The starting design is a 67-residue helical minibinder directed at a TIGR04076 family protein from a Candidatus Bathyarchaeota archaeon.

Target sequence: MVQPDSYGGAVMAHNLRITVLRTLDPSELFDEMPVTRMDWMVPCEVFSEGQEFIVEGLRVPEGFCESAWRAINHNVRTLLYGGVLPHHEEGNVAVNCCTDGLRPVIFKIERI

Starting design: SMHTLEELIELVKQGKLITDHVMQAIDIVEDMKANGEEEEFRATLKLAGDDENALAFANDLEYIYNQ

The predicted pose of the binder on its target:
């Protein structure tokens, strides 16, 4: 049961677009694996490079991996509140990743 | 640095909120909830006024408080 609330008495018009920039294999990150991976560990099969999601309020988009959503959630909040990320010139953008350090998915998150 | 909830609302209005501030706000809300400080919490949220971003912030913090 969770419907996003309307933000105050006015329509809160900030939406976000999440774009999947990369779905990585461990061999792209490590010359020597830091662990012995299981045979089934392949690049993420939930996301595809170039895939886009629209975020309306603080609702996880349909089909978005829950662990990835939790990993980016604080940056999603910052952007939805009109805030900024101070590590780069663009204030309306975040570049973030899922929780998996062996086969990360890299996202661009934009305020639209 | 540590901010009060009032200061965080002001940072939202100025467009200066960063993710560390979001994390501080969530911690403050959870602390106020644990200590039963609902009256003070709600009074502070009214400082959002009619600023669109501050209202979004306040509404989200109220949602978190009620969990």
């Amino acid at each position: 049961m969770v419907q996003p609330d309307s933000y105050g008495g006015a329509v809160m018009a900030h939406n976000l677009r999440i774009t999947v920039l990369r779905t990585l294999d461990p061999s792209e990150l490590f010359d020597e694996m830091p662990v012995t991976r299981m045979d089934w560990m392949v690049p993420c099969e939930v996301f595809s490079e170039g895939q886009e999601f629209i975020v309306e309020g603080l609702r996880v988009p349909e089909g978005f991996c829950e662990s990835a959503w939790r990993a980016i959630n604080h940056n999603v909040r910052t952007l939805l509140y009109g805030g900024v990320l101070p590590h780069h010139e663009e204030g309306n953008v975040a570049v973030n990743c899922c929780t998996d350090g062996l086969r990360p998915v890299i996202f661009k998150i934009e305020r639209i | 640095s540590m901010h009060t909830l009032e200061e965080l609302i002001e940072l939202v209005k100025q467009g200066k909120l960063i993710t560390d501030h979001v994390m501080q706000a969530i911690d403050i809300v959870e602390d106020m909830k644990a200590n039963g400080e609902e009256e003070e919490f709600r009074a502070t949220l009214k400082l959002a006024g009619d600023d669109e971003n501050a209202l979004a912030f306040a509404n989200d913090l109220e949602y978190i408080y009620n969990q």

All structures and outcomes described here are a structural model's predictions, plausible but untested by experiment.

The binder meets the target with helices 2 and 4 and the loop leading into helix 2. In that loop, Leu17 forms a backbone-to-backbone hydrogen bond with target Val84, and Ile18 lies against target Val84 and Pro86. On helix 2, Thr19 hydrogen-bonds to target Asn75 and Thr78 and, together with binder Met23, contacts target His74.

Target Tyr81 sits at the center, surrounded by binder Leu17, Val22, Asn53, Phe57 and Asp60. The aspartate hydrogen-bonds to this tyrosine and forms a salt bridge with target Arg77. Helix 4 also runs alongside the target's N-terminal loop.

## Design 1: E52N

The substitution E52N leaves predicted affinity about the same. Binder Glu52, on helix 4, only grazes target Val11 and Ala13, and the shorter, neutral asparagine keeps a faint contact with Ala13. Neither target side chain offers a charged partner, which may be why removing the charge matters little. The starting design remains the running best.

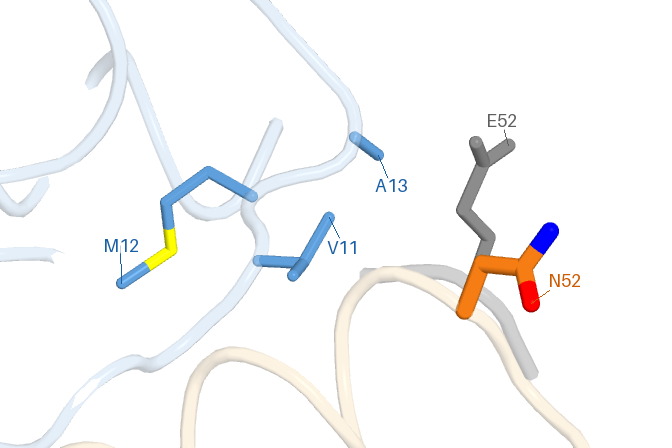
E52N beside target Val11, Met12 and Ala13, with the old side chain in gray, the new one in orange and target residues in blue. The close-ups each come from a single predicted structure, whose polar contacts are dashed; a bond that most other predictions lack is treated as absent in the text.

## Design 2: A56E

With A56E, predicted binding is weaker. Binder Ala56, on helix 4, rests against target Met12, whereas glutamate makes only glancing contacts with target Met12, Ala13, His14, Leu80 and Tyr81. A long, charged side chain probably suits this largely nonpolar patch poorly, since it gains no salt bridge to offset any loss of hydration. The substitution is dropped.

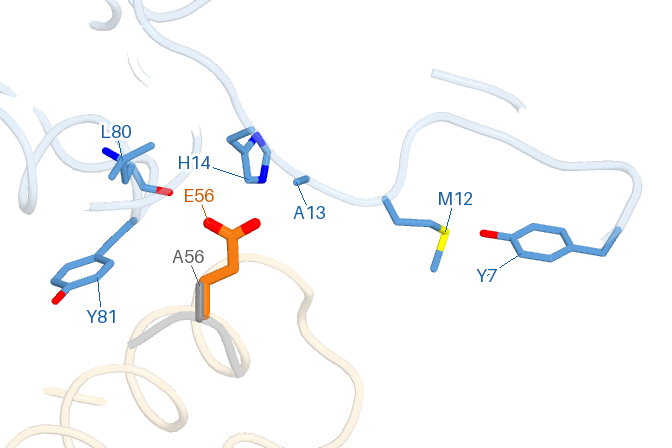
A56E among target Tyr7, Met12, Ala13, His14, Leu80 and Tyr81.

## Design 3: D60M

Predicted affinity falls with D60M. Methionine at this helix 4 position still lies against target Leu58 and Tyr81, but the salt bridge to target Arg77 and the hydrogen bond to Tyr81 disappear.

The binder also shifts. Its Val12 and Leu17 gain contacts with target Gly82 and Gly83, respectively, while Leu17 leaves target Tyr81 and binder Thr19 loses its hold on target His74 and Asn75. The aspartate's polar bonds thus appear to help position the whole binder, and Asp60 is retained.

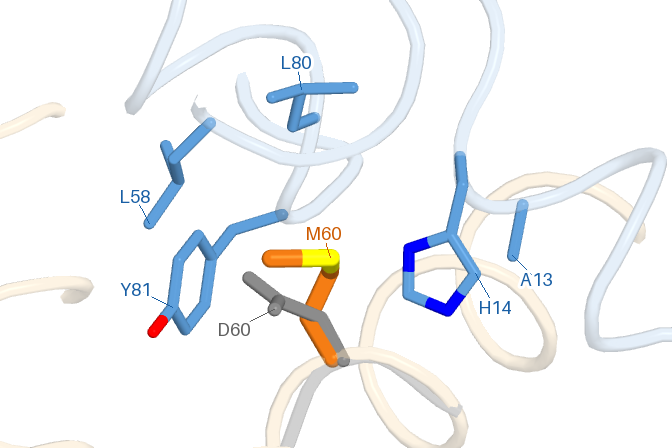
D60M near target Leu58, Leu80 and Tyr81, with the old binder laid onto the new pose.

## Design 4: A56L + D60E

The design carrying A56L + D60E is much less likely to bind, by the model. It cannot be placed reliably on the target, so its contacts are unknown. Leucine adds bulk where binder Ala56 meets target Met12, and glutamate keeps the charge of binder Asp60 but adds a methylene that could misalign the bonds to target Arg77 and Tyr81. Either or both could be responsible, and neither is kept.

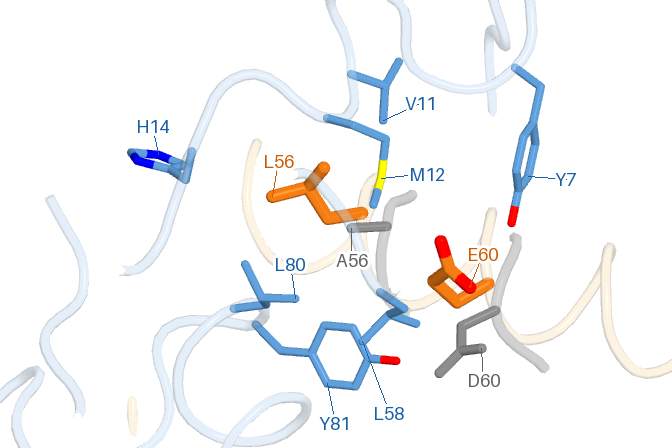
A56L + D60E with nearby target residues, including Met12, Leu58 and Tyr81.

## Design 5: I26H + A56G

Predicted affinity rises with I26H + A56G. On binder helix 2, Ile26 only skims target His74 and Arg77, whereas histidine lies against Arg77 and hydrogen-bonds to target Tyr81. On helix 4, glycine gives up the alanine's packing against target Met12, leaving light contacts with target Val11, Met12 and Tyr81.

The flat, polar imidazole plausibly suits the arginine and tyrosine better than an aliphatic group does, and glycine may give the target's N-terminal loop more room. Their contributions cannot be separated here. Both are carried forward in the new running best.

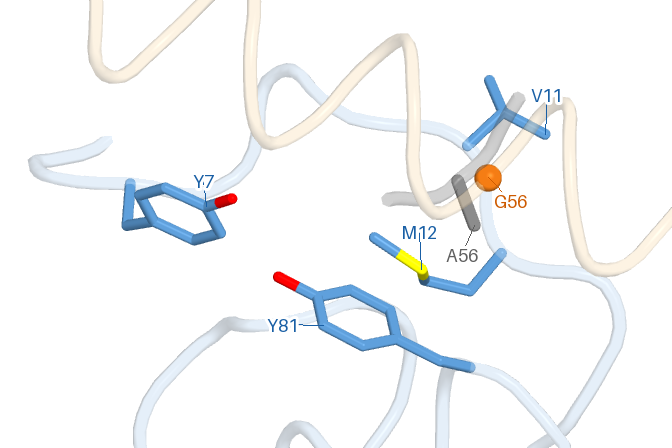
A56G beside target Tyr7, Val11, Met12 and Tyr81.

## Design 6: G15H

Adding G15H makes predicted binding much weaker. Binder Gly15 sits in the loop before helix 2, just brushing target Gly82 and Val84, and with histidine the model finds no dependable binding arrangement. Glycine permits close approach and backbone angles that other residues disfavor, so a side chain may crowd the target or distort the loop carrying binder Leu17. The running best is unchanged.

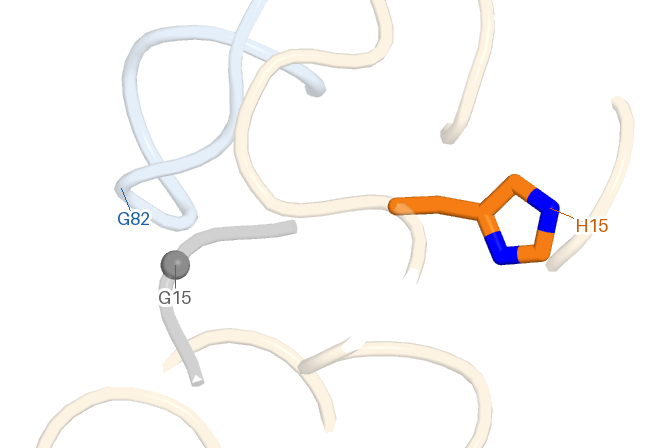
G15H near target Gly82, with the variant laid onto the earlier design's pose.

## Design 7: G15Y + T19L

Predicted affinity falls sharply with G15Y + T19L, and the binder's placement becomes uncertain. Tyrosine puts another ring in place of the loop glycine. Leucine lacks the hydroxyl that suits binder Thr19 to hydrogen bonding with target Asn75 and Thr78. Both are plausible liabilities, but losing the glycine might be enough, so the cost of T19L itself is unknown. The pair is discarded.

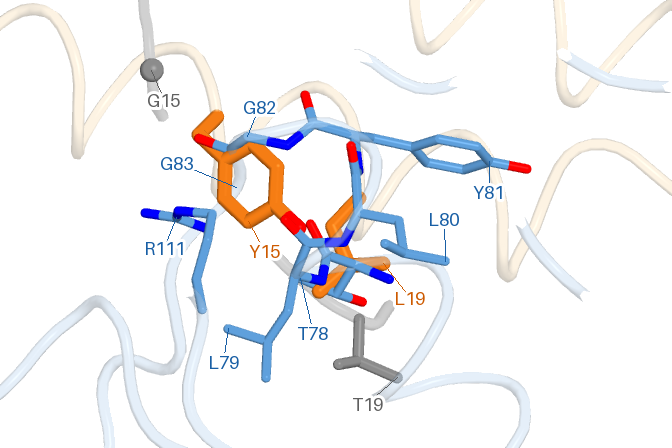
G15Y + T19L overlaid on the earlier design's pose, near target residues including Thr78, Tyr81, Gly82 and Gly83.

## Design 8: G15T + F57Y

For G15T + F57Y, predicted binding is far weaker, and no reliable complex emerges. Threonine is smaller than histidine or tyrosine, but its branched side chain may still be incompatible with the loop. F57Y adds a hydroxyl to the helix 4 ring that lies against target Tyr81, an effect not tested alone. Neither is kept, and the three replacements of binder Gly15 together suggest a need for glycine.

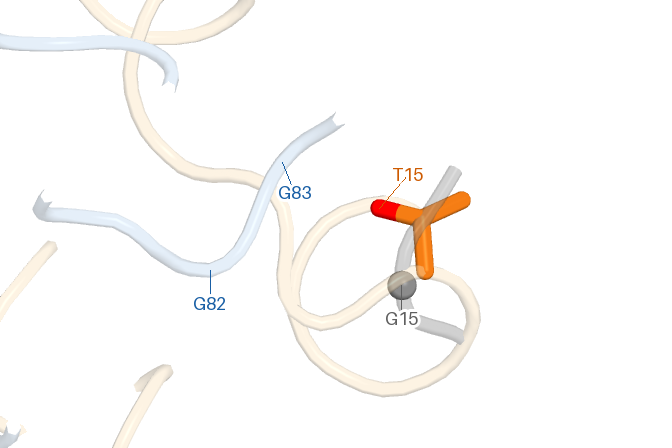
G15T beside target Gly82 and Gly83, with the variant superimposed on the earlier design's pose.

## Design 9: E38K

The charge reversal E38K has little effect on predicted affinity. Position 38 is on binder helix 3, where neither glutamate nor lysine makes a lasting target contact, which probably explains the tolerance. Elsewhere, binder Asp60 loses a contact with target Met12 at no evident cost. The running best keeps Glu38.

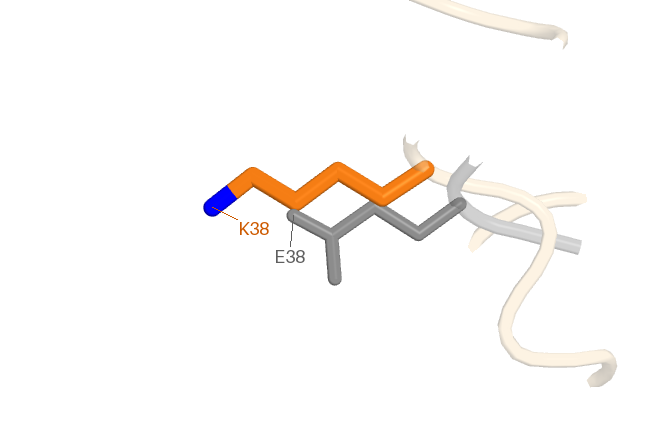
E38K, with no target residue close enough to be drawn.

## Design 10: Y63L

With Y63L, the design is about as likely to bind as the running best, by the model. Binder Tyr63, on helix 4, lies against target Tyr7 in the running best. Leucine meets target Ala10 instead, and binder Asn59 gains a contact with target Val2. The target's N-terminal loop seems able to exchange one contact for another, and the substitution is not adopted.

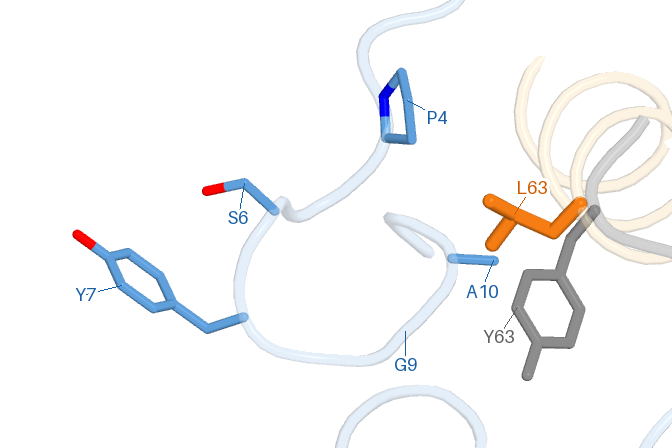
Y63L alongside target Pro4, Ser6, Tyr7, Gly9 and Ala10.

## Design 11: D60Y

D60Y gives a far lower predicted affinity. In the running best, binder Asp60 hydrogen-bonds to target Tyr7 and Tyr81, pairs with target Arg77 and fits against target Met12 and Leu58. The tyrosine variant has no well-defined position on the target. A large neutral ring cannot supply the salt bridge and probably overfills this enclosed site, so Asp60 stays.

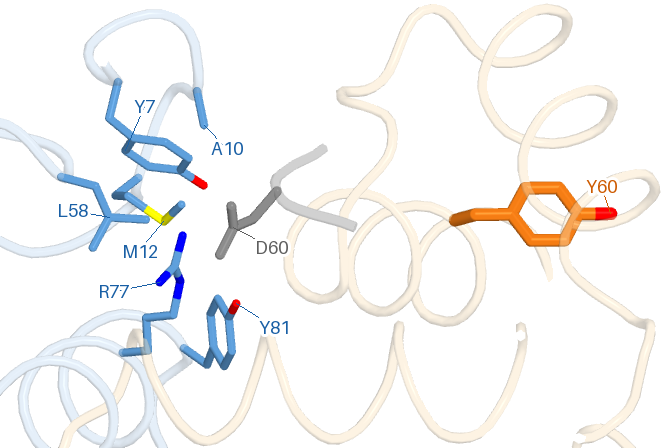
D60Y laid onto the earlier design's pose, among target Tyr7, Ala10, Met12, Leu58, Arg77 and Tyr81.

## Design 12: Y63F

Predicted binding is essentially unchanged by Y63F. Without its hydroxyl, the binder's ring contacts target Gly8 in place of Tyr7. Together with Y63L, this suggests that position 63 needs neither the hydroxyl nor an aromatic ring. The running best retains tyrosine.

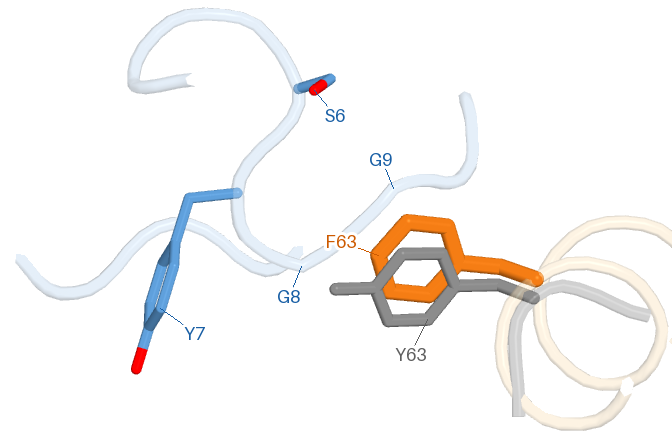
Y63F next to target Ser6, Tyr7, Gly8 and Gly9.

## Design 13: I18T

With I18T, predicted binding is stronger. Binder Ile18, in the loop before helix 2, contacts both target Val84 and Pro86, while threonine keeps only the contact with Pro86. The contacts do not explain the gain. One possibility is that threonine, a common residue just before the start of a helix, steadies the first turn of helix 2. I18T joins I26H and A56G in the running best.

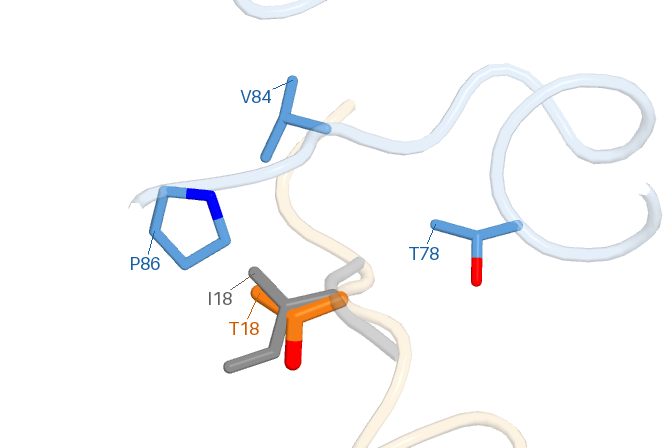
I18T with target Thr78, Val84 and Pro86.

## Design 14: G56A + I64S

Predicted affinity is much lower with G56A + I64S, both on helix 4. The restored alanine sits more firmly against target Met12 and Tyr81, while serine loses the slight contact of binder Ile64 with target Arg77. Binder Thr19 gains a backbone hydrogen bond to target Thr78 and binder Val22 gains contact with Arg77, but binder His26 loses its hydrogen bond to Tyr81.

The added methyl may disturb the arrangement around that tyrosine, or serine may weaken the binder's own packing. The cause is not isolated, and both substitutions are dropped.

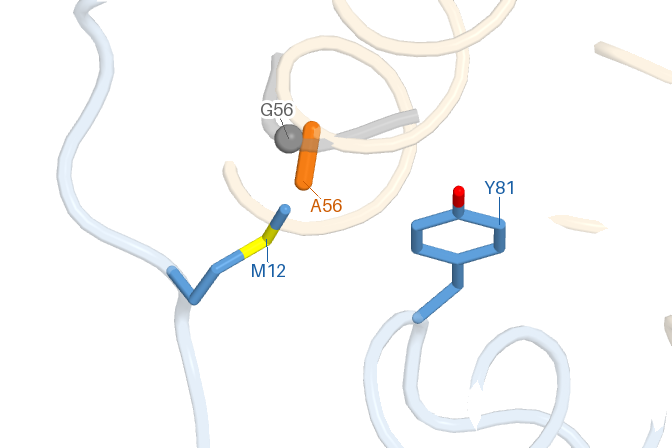
G56A beside target Met12 and Tyr81.

## Design 15: E52A

E52A makes the design less likely to bind, by the model. Glutamate and alanine both make only marginal contact with target Ala13, so the local contacts offer no explanation. Farther away, the hydrogen bond from binder His26 to target Tyr81 is lost, suggesting an indirect effect. Since asparagine is tolerated here in the starting design, polarity may matter more than charge. Glu52 is retained.

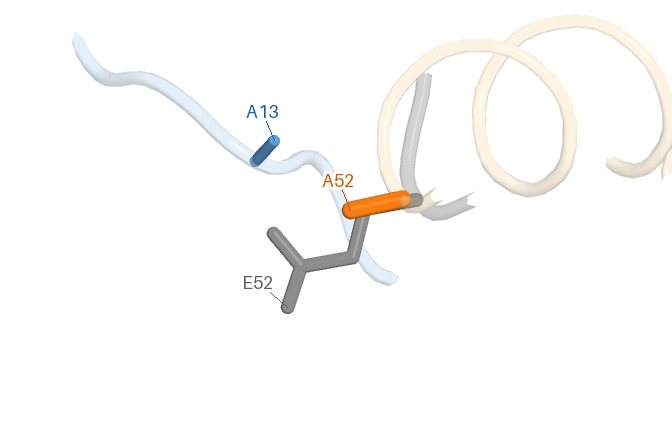
E52A next to target Ala13.

## Design 16: V12A + F57P

Predicted affinity falls steeply with V12A + F57P, and the model cannot settle on a bound arrangement. In the running best, Val12 on helix 1 lightly touches target Tyr81, and binder Phe57 lies against the same residue. Proline removes that aromatic contact and probably disrupts helix 4, while alanine trims nearby hydrophobic bulk. Their separate effects are unknown, and neither is carried forward.

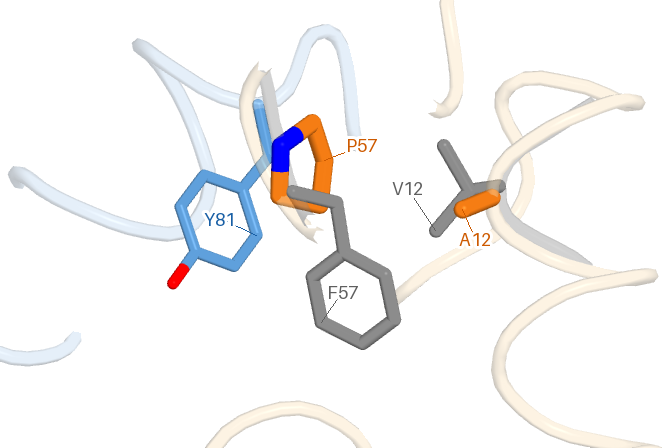
V12A + F57P around target Tyr81.

## The resulting design and its interface

The best design overall is design 13, which carries I18T + I26H + A56G. Its predicted binding is far stronger than that of the starting design, and its interface is modelled with confidence.

Final design: SMHTLEELIELVKQGKLTTDHVMQAHDIVEDMKANGEEEEFRATLKLAGDDENALGFANDLEYIYNQ

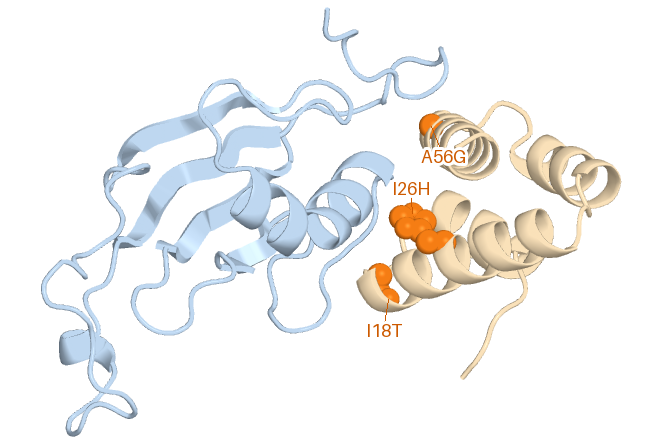
The whole final complex, with the target in pale blue, the binder in pale orange and side chains that differ from the start as orange spheres.

The predictions favor a binder that surrounds target Tyr81 with hydrophobic side chains, here Leu17, Val22 and Phe57, and also supplies polar partners for it and for target Arg77. The clearest preference is for a short, acidic side chain at binder position 60. Histidine at 26 engages the same two target residues and is favored in combination with glycine at 56.

Around this center, the favored binder pairs its Leu17 backbone with target Val84 and has small hydroxyl-bearing residues at 18 and 19, the first against target Pro86 and the second bonded to target Asn75 and Thr78. Binder Met23 contacts target His74 and binder Asn53 hydrogen-bonds to target His14, although neither binder position is varied.

The predictions disfavor replacing binder Gly15, putting methionine or tyrosine at 60, glutamate at 56 or alanine at 52. Leucine at 19 or 56, glutamate at 60, proline at 57 and serine at 64 are also suspect, though each appears only in a pair. Binder positions 38 and 63 tolerate the substitutions tried, with no predicted gain.